Substitutions in a nanobody designed against a Terriglobia transglycosylase SLT domain-containing protein

The target was a transglycosylase SLT domain-containing protein from Terriglobia, possibly a single domain of it, with the sequence: MRKLITSGMFVMGIVSLPVSMSLSQARTTPSSDYRNDPRLQTLRNFFSKAECPAAKYSEAFLEAADAYELDWRLLPSLSFVESTGGKSARFNNLFGWDSGRAHFPNPIAAIHAVGYKLANSILYKDKSLDRLLATYNPKLEYAQKVKSVMRRISPSE

The starting binder, a nanobody numbered sequentially along its chain, was: EVQLQASGGGLVQAGGSLRLSCAASGRTFNILRMAWFRQAPGKEREFVTAITWRRGRTSYTDSVKGRFTISRDNAKNTVYLEMNSLKPEDTAVYYCATSGMGNGNLSRDPSEYQYWGQGTQVTVSS

Predicted starting complex, target first:
Amino acid sequence: MRKLITSGMFVMGIVSLPVSMSLSQARTTPSSDYRNDPRLQTLRNFFSKAECPAAKYSEAFLEAADAYELDWRLLPSLSFVESTGGKSARFNNLFGWDSGRAHFPNPIAAIHAVGYKLANSILYKDKSLDRLLATYNPKLEYAQKVKSVMRRISPSE
Amino acid sequence: EVQLQASGGGLVQAGGSLRLSCAASGRTFNILRMAWFRQAPGKEREFVTAITWRRGRTSYTDSVKGRFTISRDNAKNTVYLEMNSLKPEDTAVYYCATSGMGNGNLSRDPSEYQYWGQGTQVTVSS
């Protein structure tokens, strides 16, 4: 029996995908060059040090953050808290979406689906970081846990 | 960390124009949004305008809409505030501020901005 029951994770949402068309386009067309971006190596080092499968998707995390105007550390930190950067993810569900029940065709699809929702869903789009995280998971310590990971990725905050 | 340098203030007659600049240095890859706040003597610091770094979405306080324009030059890590049709009530110290934490909301709350410039004085005489 998996431990992804409601008591530790409150992921509000329905996996209903306008996303599949966007993800097809994203997978066939490179949109940005991050090779000289210091965020890329920083994120790769963070995930690699923890031996996370998500390390190889570091560029996709940055692409999504820039596309949806999110703090570049947010999606990586959510994936770290929810699945330890992919170590415990099933169905490419890096983010524990739909109480762990969501299925994605690949990890890049999951990154963009969650990123899109955080930026555009009425549940998230106009909220401060603390309110966004409380909506994502209402457990009291959750927001501080995610923000702690964000500071570990880059301590400038 | 990020350092911000605001410039371009001065004394101007009512109806005149000024252009403020805010140059960012340091860890500029963390910039998510930039804002201008202002503070008149004896008043609380108030939101003027903000812009998102990547897409250039903007927000303005009502009293400056149609008169002020925010823009950015990402290559120069610089934000500009074009102020037209200036009024004596625009007299204040203008501060630029930035934040790299959060989502892309254009917060009007000063506590959501981590880095602040020194400020530049704008004085509008009647």

All structures and binding outcomes here are computed predictions, with no experimental measurements behind them.

The first variant changed binder Leu32 to Ile, Arg54 to Ala, Met101 to Tyr and Gly104 to Ala, and was predicted to grip the target far less tightly. In the starting design, Leu32 had grazed target Glu69 to Asp71, Arg54 had formed a salt bridge with target Asp66, Met101 had rested on target Leu129 and Met150, and Gly104 had shared a backbone hydrogen bond with Glu69. The variant could not be placed reliably, so no single cause was evident. The starting design remained the template.

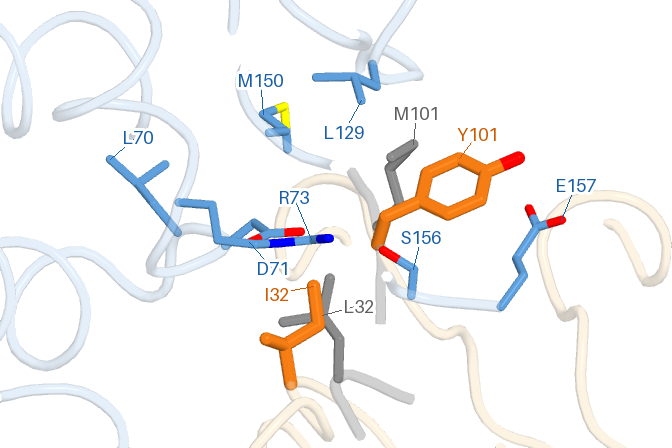
Met101 to Tyr and Leu32 to Ile near target Leu70, Asp71, Arg73 and Met150, with old side chains gray, new ones orange and target residues blue. In every panel, a dashed line is a polar contact in that particular model; the discussion ignores those that don't recur across predictions.

The next change was Phe29 to Leu in CDR1, and its predicted effect was a tighter hold on the target. Phe29 had leaned on target Arg39, whereas Leu29 also reached Pro38 and Trp72. Binder Asn30 gained contact with target Arg73 and a hydrogen bond to Ser154, although Gly104 lost its backbone bond. The smaller, nonaromatic side chain may have let the loop settle closer. This variant became the template.

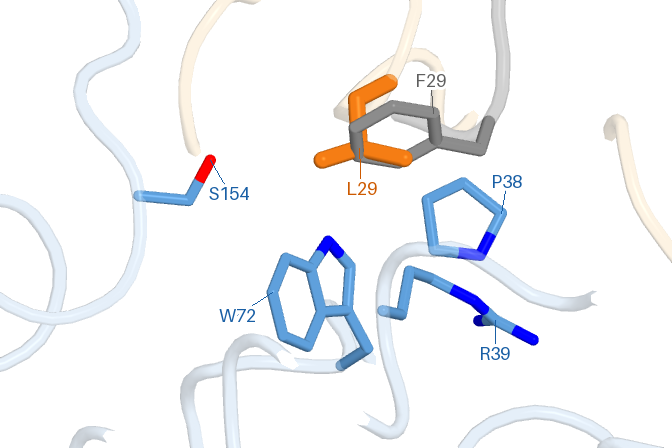
Phe29 to Leu beside target Pro38, Arg39, Trp72 and Ser154.

The Leu32 to Ile variant, modelled with the target, was seemingly a stronger binder. Leu32 had lain against target Asp71, and Ile32 added Leu70, while binder Asn105 lost a hydrogen bond to the target Lys127 backbone. Branching nearer the main chain probably fitted this surface better. Ile32 joined Leu29 in the template.

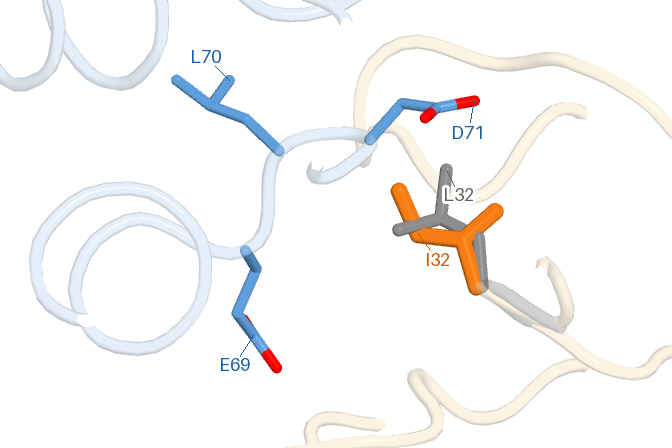
Leu32 to Ile near target Glu69, Leu70 and Asp71, with the old binder laid onto the new pose.

Introducing Arg57 to Lys, Gly104 to Asp, Asn105 to Tyr and Tyr115 to Thr was predicted to lower binding sharply. Position 57 traded its salt bridge with target Glu69 for one with Asp126, and Asp104 put a negative charge near Glu69, a plausible source of repulsion. Tyr105 spread over target Asp126 to Ser128, but Thr115 lost the hydrogen bond to the target Ser156 backbone, and binder Leu29 left target Arg39 and Trp72. The template was unchanged.

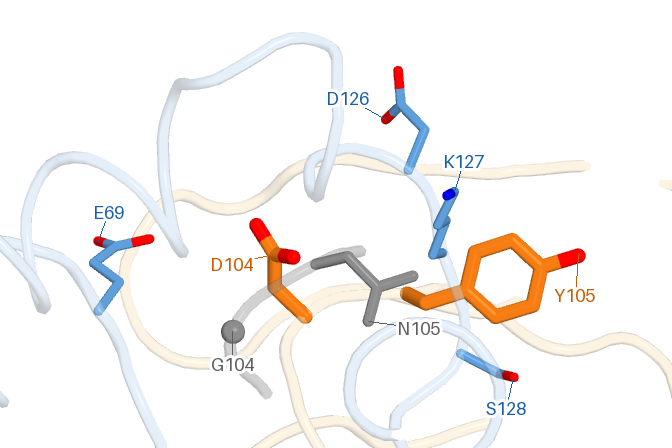
Asn105 to Tyr and Gly104 to Asp with target Glu69, Asp126, Lys127 and Ser128.

With Ile32 to Val, Gly104 to Leu, Glu112 to Leu and Tyr115 to Asp, the modelled interaction lost strength against the template. The shorter Val32 touched target Glu69 in place of Leu70, Leu104 only brushed target Asp126 and Lys127, and Leu112 kept the contact with target Ser128. Asp115 made no lasting contact, and binder Leu29 and Asn30 gave up several of their earlier gains. None of the four was retained.

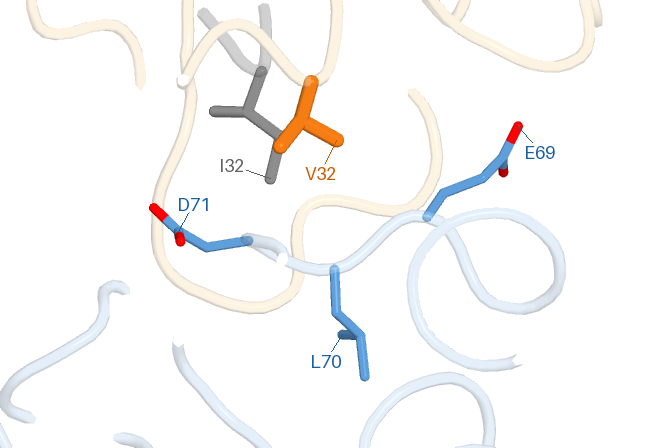
Ile32 to Val beside target Glu69, Leu70 and Asp71.

The form carrying Asn30 to Ala, Arg54 to Ala, Asn103 to Tyr and Glu112 to Tyr was predicted to grip the target much less tightly and was discarded. Its position on the target was uncertain. Alanine could not supply the side-chain hydrogen bonds that binder Asn30 had made around target Trp72, Ser154 and Pro155, but that loss could not be separated from the other substitutions.

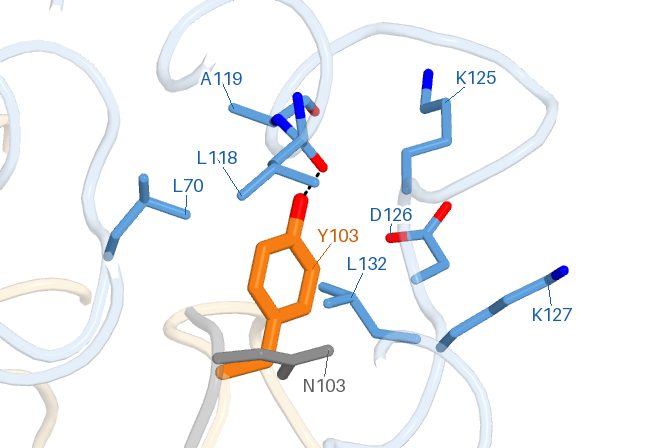
Asn103 to Tyr among target Leu70, Leu118, Lys127 and Leu132.

Changing Arg57 to Gly in CDR2 loosened the predicted hold on the target. Arg57 had lain along target Glu69 and formed a salt bridge with it, whereas glycine scarcely reached it. Binder Asn105 regained its bond to target Lys127, apparently too little to offset the lost charge pair. Arg57 was kept.

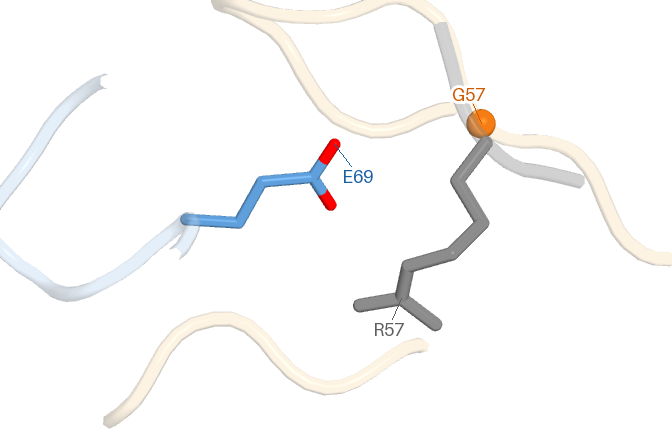
Arg57 to Gly next to target Glu69.

The variant with Asn30 to Leu, Arg55 to His, Gly100 to Phe and Asn105 to Ser was seemingly a far weaker binder in the model, and was dropped. No dependable complex emerged. Leucine removed the polar group at position 30, and a ring at position 100 may have crowded a spot where the glycine backbone had bonded to target Arg73 and Ser156. Neither explanation was tested alone.

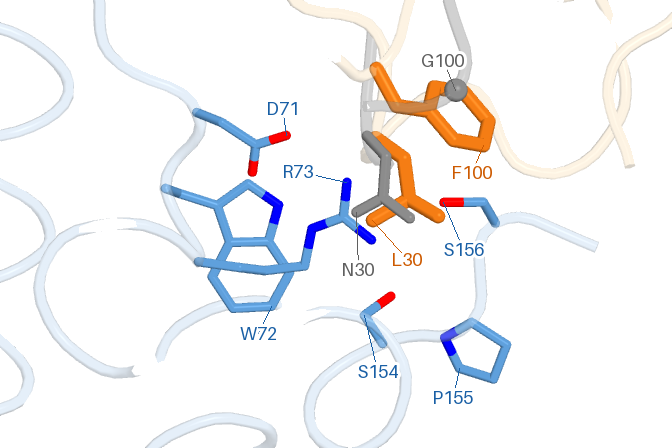
Asn30 to Leu and Gly100 to Phe near target Trp72, Arg73, Ser154 and Ser156, with the variant laid onto the earlier design's pose.

Introducing Asn103 to Trp in CDR3 was predicted to lower binding. Like the asparagine, Trp103 hydrogen-bonded to the target Lys127 backbone, and it added contacts with target Leu70, Leu118, Tyr124, Lys125 and Leu132. The contacts did not explain the decline, and the template kept Asn103.

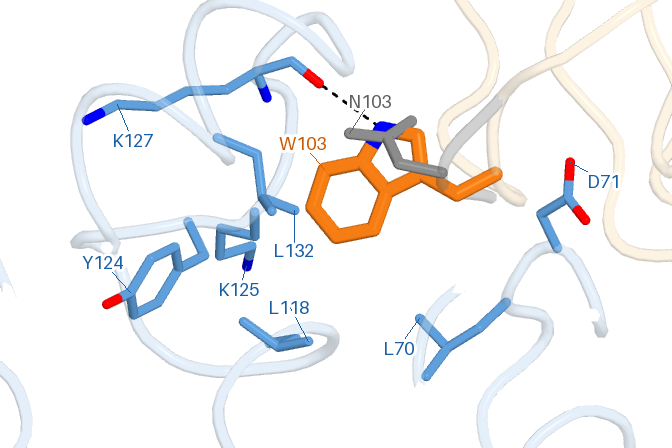
Asn103 to Trp among target Leu70, Leu118, Tyr124, Lys127 and Leu132.

With Asn103 to Gly, the computed interaction lost a great deal of strength against the template. The hydrogen bond to target Lys127 gave way to a backbone bond with target Asp71. Together with the tryptophan result, this suggested that the site suited a modest polar side chain able to reach Lys127. Asn103 again stayed.

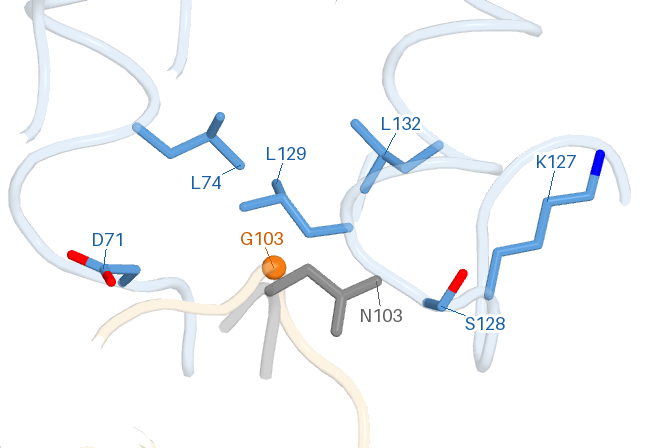
Asn103 to Gly near target Asp71, Lys127 and Leu132.

The Asn105 to Lys form was predicted to grip the target less tightly. Asn105 had rested on target Asp126, but the longer lysine reached to Ala119 and Lys125, bonding to the Ala119 backbone without forming a salt bridge to Asp126. Binder Arg55 also exchanged its hydrogen bond to target Glu69 for one to Ala67. The added length may have disturbed the fit, and the substitution was not kept.

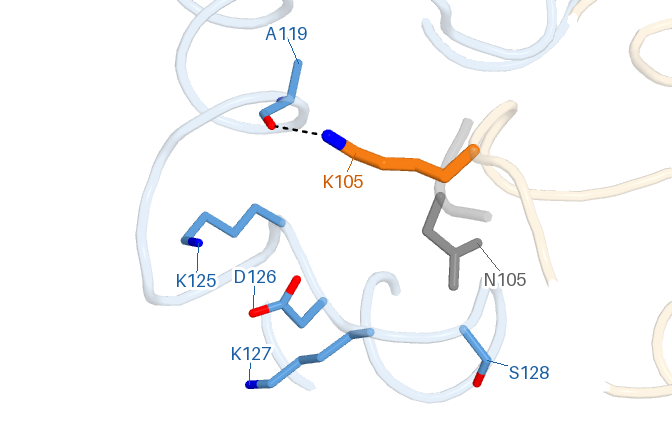
Asn105 to Lys with target Ala119, Lys125 and Asp126.

The changes Arg27 to Asn, Arg54 to Leu, Gly104 to Thr and Tyr115 to Asp left a much looser predicted hold. They replaced residues that had contacted target Pro155, Asp66, Glu69 and Ser156, respectively. The variant found no well-defined placement, which left the cause unresolved, and the template stood.

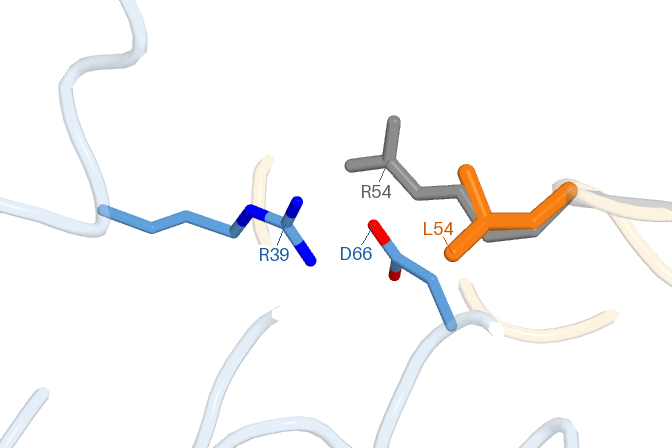
Arg54 to Leu near target Arg39 and Asp66, with the variant laid onto the earlier design's pose.

The Arg55 to Asn variant, modelled in the complex, was seemingly no different as a binder. Arg55 had lain against target Glu69 and bonded to it through its own backbone. Asn55 still touched and hydrogen-bonded to Glu69, and added a bond to the target Asp66 backbone. A positive charge therefore seemed dispensable here, although the template retained Arg55.

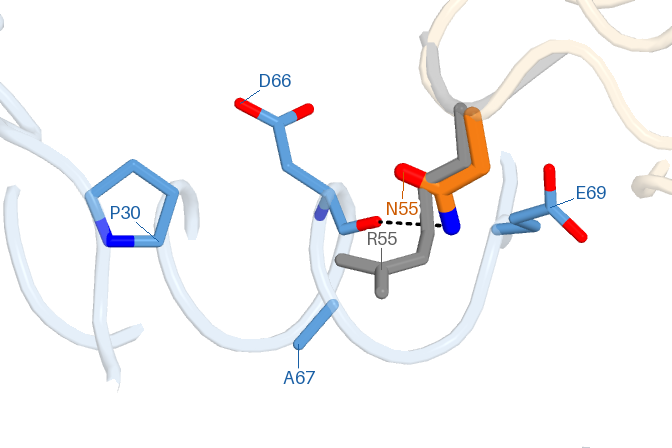
Arg55 to Asn beside target Asp66, Ala67 and Glu69.

Introducing Arg27 to Ile in CDR1 was expected to lower binding. Arg27 had rested on target Pro155, while isoleucine only skimmed Ser156. Binder Leu29 also lost target Arg39 and Trp72, despite new hydrogen bonds from binder Arg55 and Asn105. The long arginine may have helped seat CDR1, and it was kept.

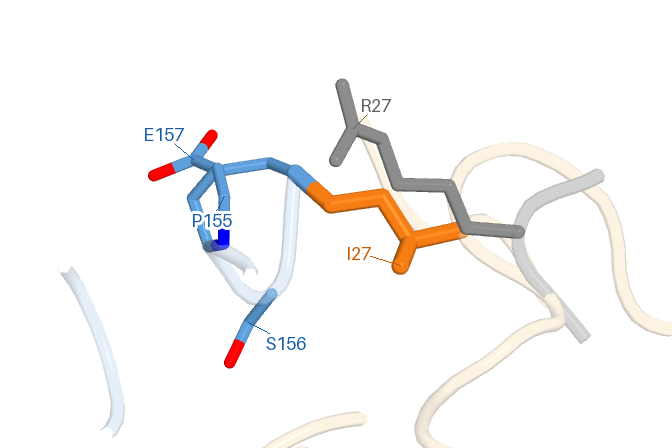
Arg27 to Ile near target Pro155, Ser156 and Glu157.

With Leu29 to Phe, Asn30 to Ser, Arg55 to Gly and Met101 to Phe, the predicted interaction fell far below that of the template. The variant undid the favorable substitution at position 29, shortened the hydrogen-bonding residue beside it, and replaced side chains lying on target Glu69 and Met150. Its binding mode was too uncertain to apportion blame, and it was set aside.

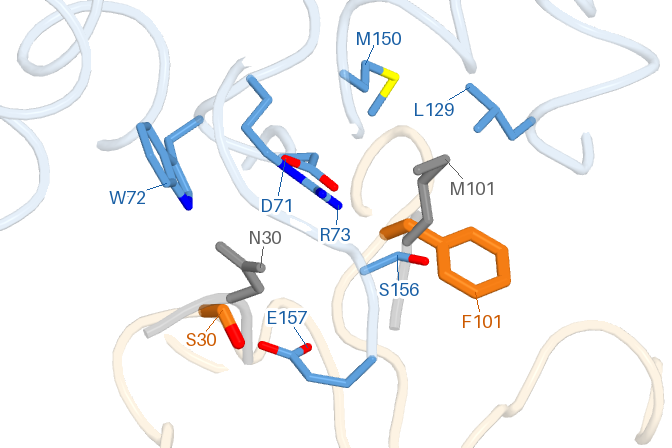
Met101 to Phe and Asn30 to Ser near target Trp72, Arg73, Leu129 and Met150.

The form with Leu29 to Val, Gly100 to Asp, Gly104 to Phe and Glu112 to Asp was predicted to grip the target far less tightly. Val29 made no persistent contact, Asp100 kept the backbone bond to target Arg73 but not Ser156, and Asp112 stayed on target Ser128. Phe104 reached target Leu70 and Leu132, yet the binder shifted and its Asn30 lost bonds to target Trp72 and Pro155. The new hydrophobic contact may have come at the expense of the overall fit. The template was retained.

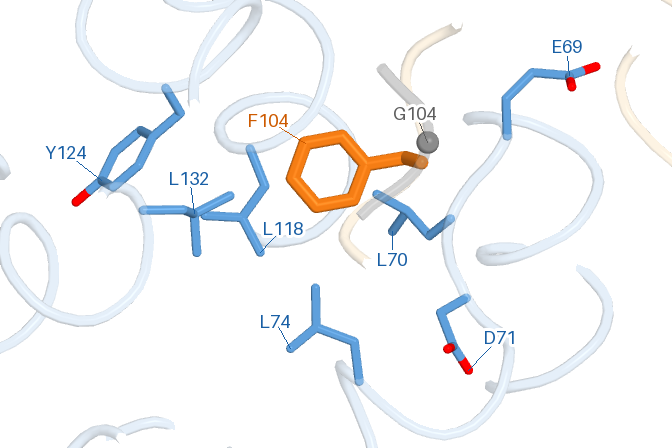
Gly104 to Phe among target Glu69, Leu70 and Leu132.

The changes Arg54 to Ala, Ser99 to Asn, Met101 to Tyr and Tyr115 to Phe tightened the predicted hold. Ala54 still touched target Asp66, losing the salt bridge but also a like charge near target Arg39. Met101 had contacted target Leu129, Lys147 and Met150. Tyr101 kept Met150, extended to Arg73 and Arg151, and hydrogen-bonded to Glu157 and the Ser156 backbone. Phe115 lay against target Ser156 without the former hydrogen bond, and position 99 made no steady contact before or after. Tyr101 was a plausible contributor, but none was isolated, and all four entered the template. Because Ile32, Ala54 and Tyr101 had also appeared in the first variant, Gly104 to Ala became the likeliest suspect there, although the backgrounds differed.

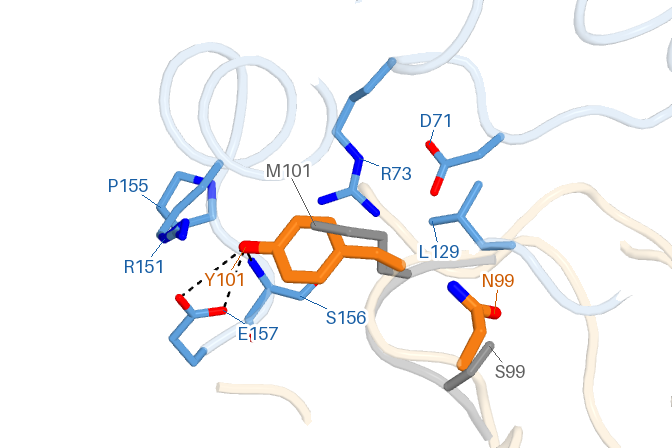
Met101 to Tyr and Ser99 to Asn with target Arg73, Arg151, Ser156 and Glu157.

This variant, carrying Leu29, Ile32, Ala54, Asn99, Tyr101 and Phe115, was the best overall, with a confidently modelled interface and far better predicted binding than the start. Its sequence was: EVQLQASGGGLVQAGGSLRLSCAASGRTLNIIRMAWFRQAPGKEREFVTAITWARGRTSYTDSVKGRFTISRDNAKNTVYLEMNSLKPEDTAVYYCATNGYGNGNLSRDPSEYQFWGQGTQVTVSS

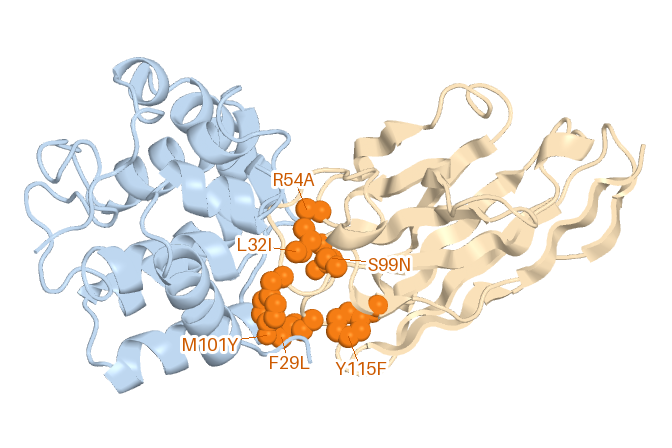
The whole final complex, with the target pale blue, the binder pale orange and the side chains that differ from the start as orange spheres.

The predictions favored a binder that covered target Glu69 to Arg73 and reached both Lys127 and the tail from Ser154 to Glu157. In CDR1, they favored a long arginine at 27 against target Pro155, leucine at 29 against Pro38, Arg39 and Trp72, and isoleucine at 32 beside Asp71, with Asn30 supplying hydrogen bonds. In CDR2, target Glu69 was best served by the Arg57 salt bridge, accompanied by a hydrogen bond from Thr52, while position 55 accepted asparagine and position 54 could be small. In CDR3, they favored asparagines at 103 and 105 facing the target Lys127 backbone and, on combined evidence only, tyrosine at 101 and an aromatic ring at 115 near the tail.

The predictions disfavored stripping the side chain from binder position 57 or 103, tryptophan at 103 and lysine at 105. Every replacement of binder Asn30, Gly100 or Gly104 also fared worse, always alongside other substitutions, which tentatively favored leaving them alone and keeping negative charge away from target Glu69.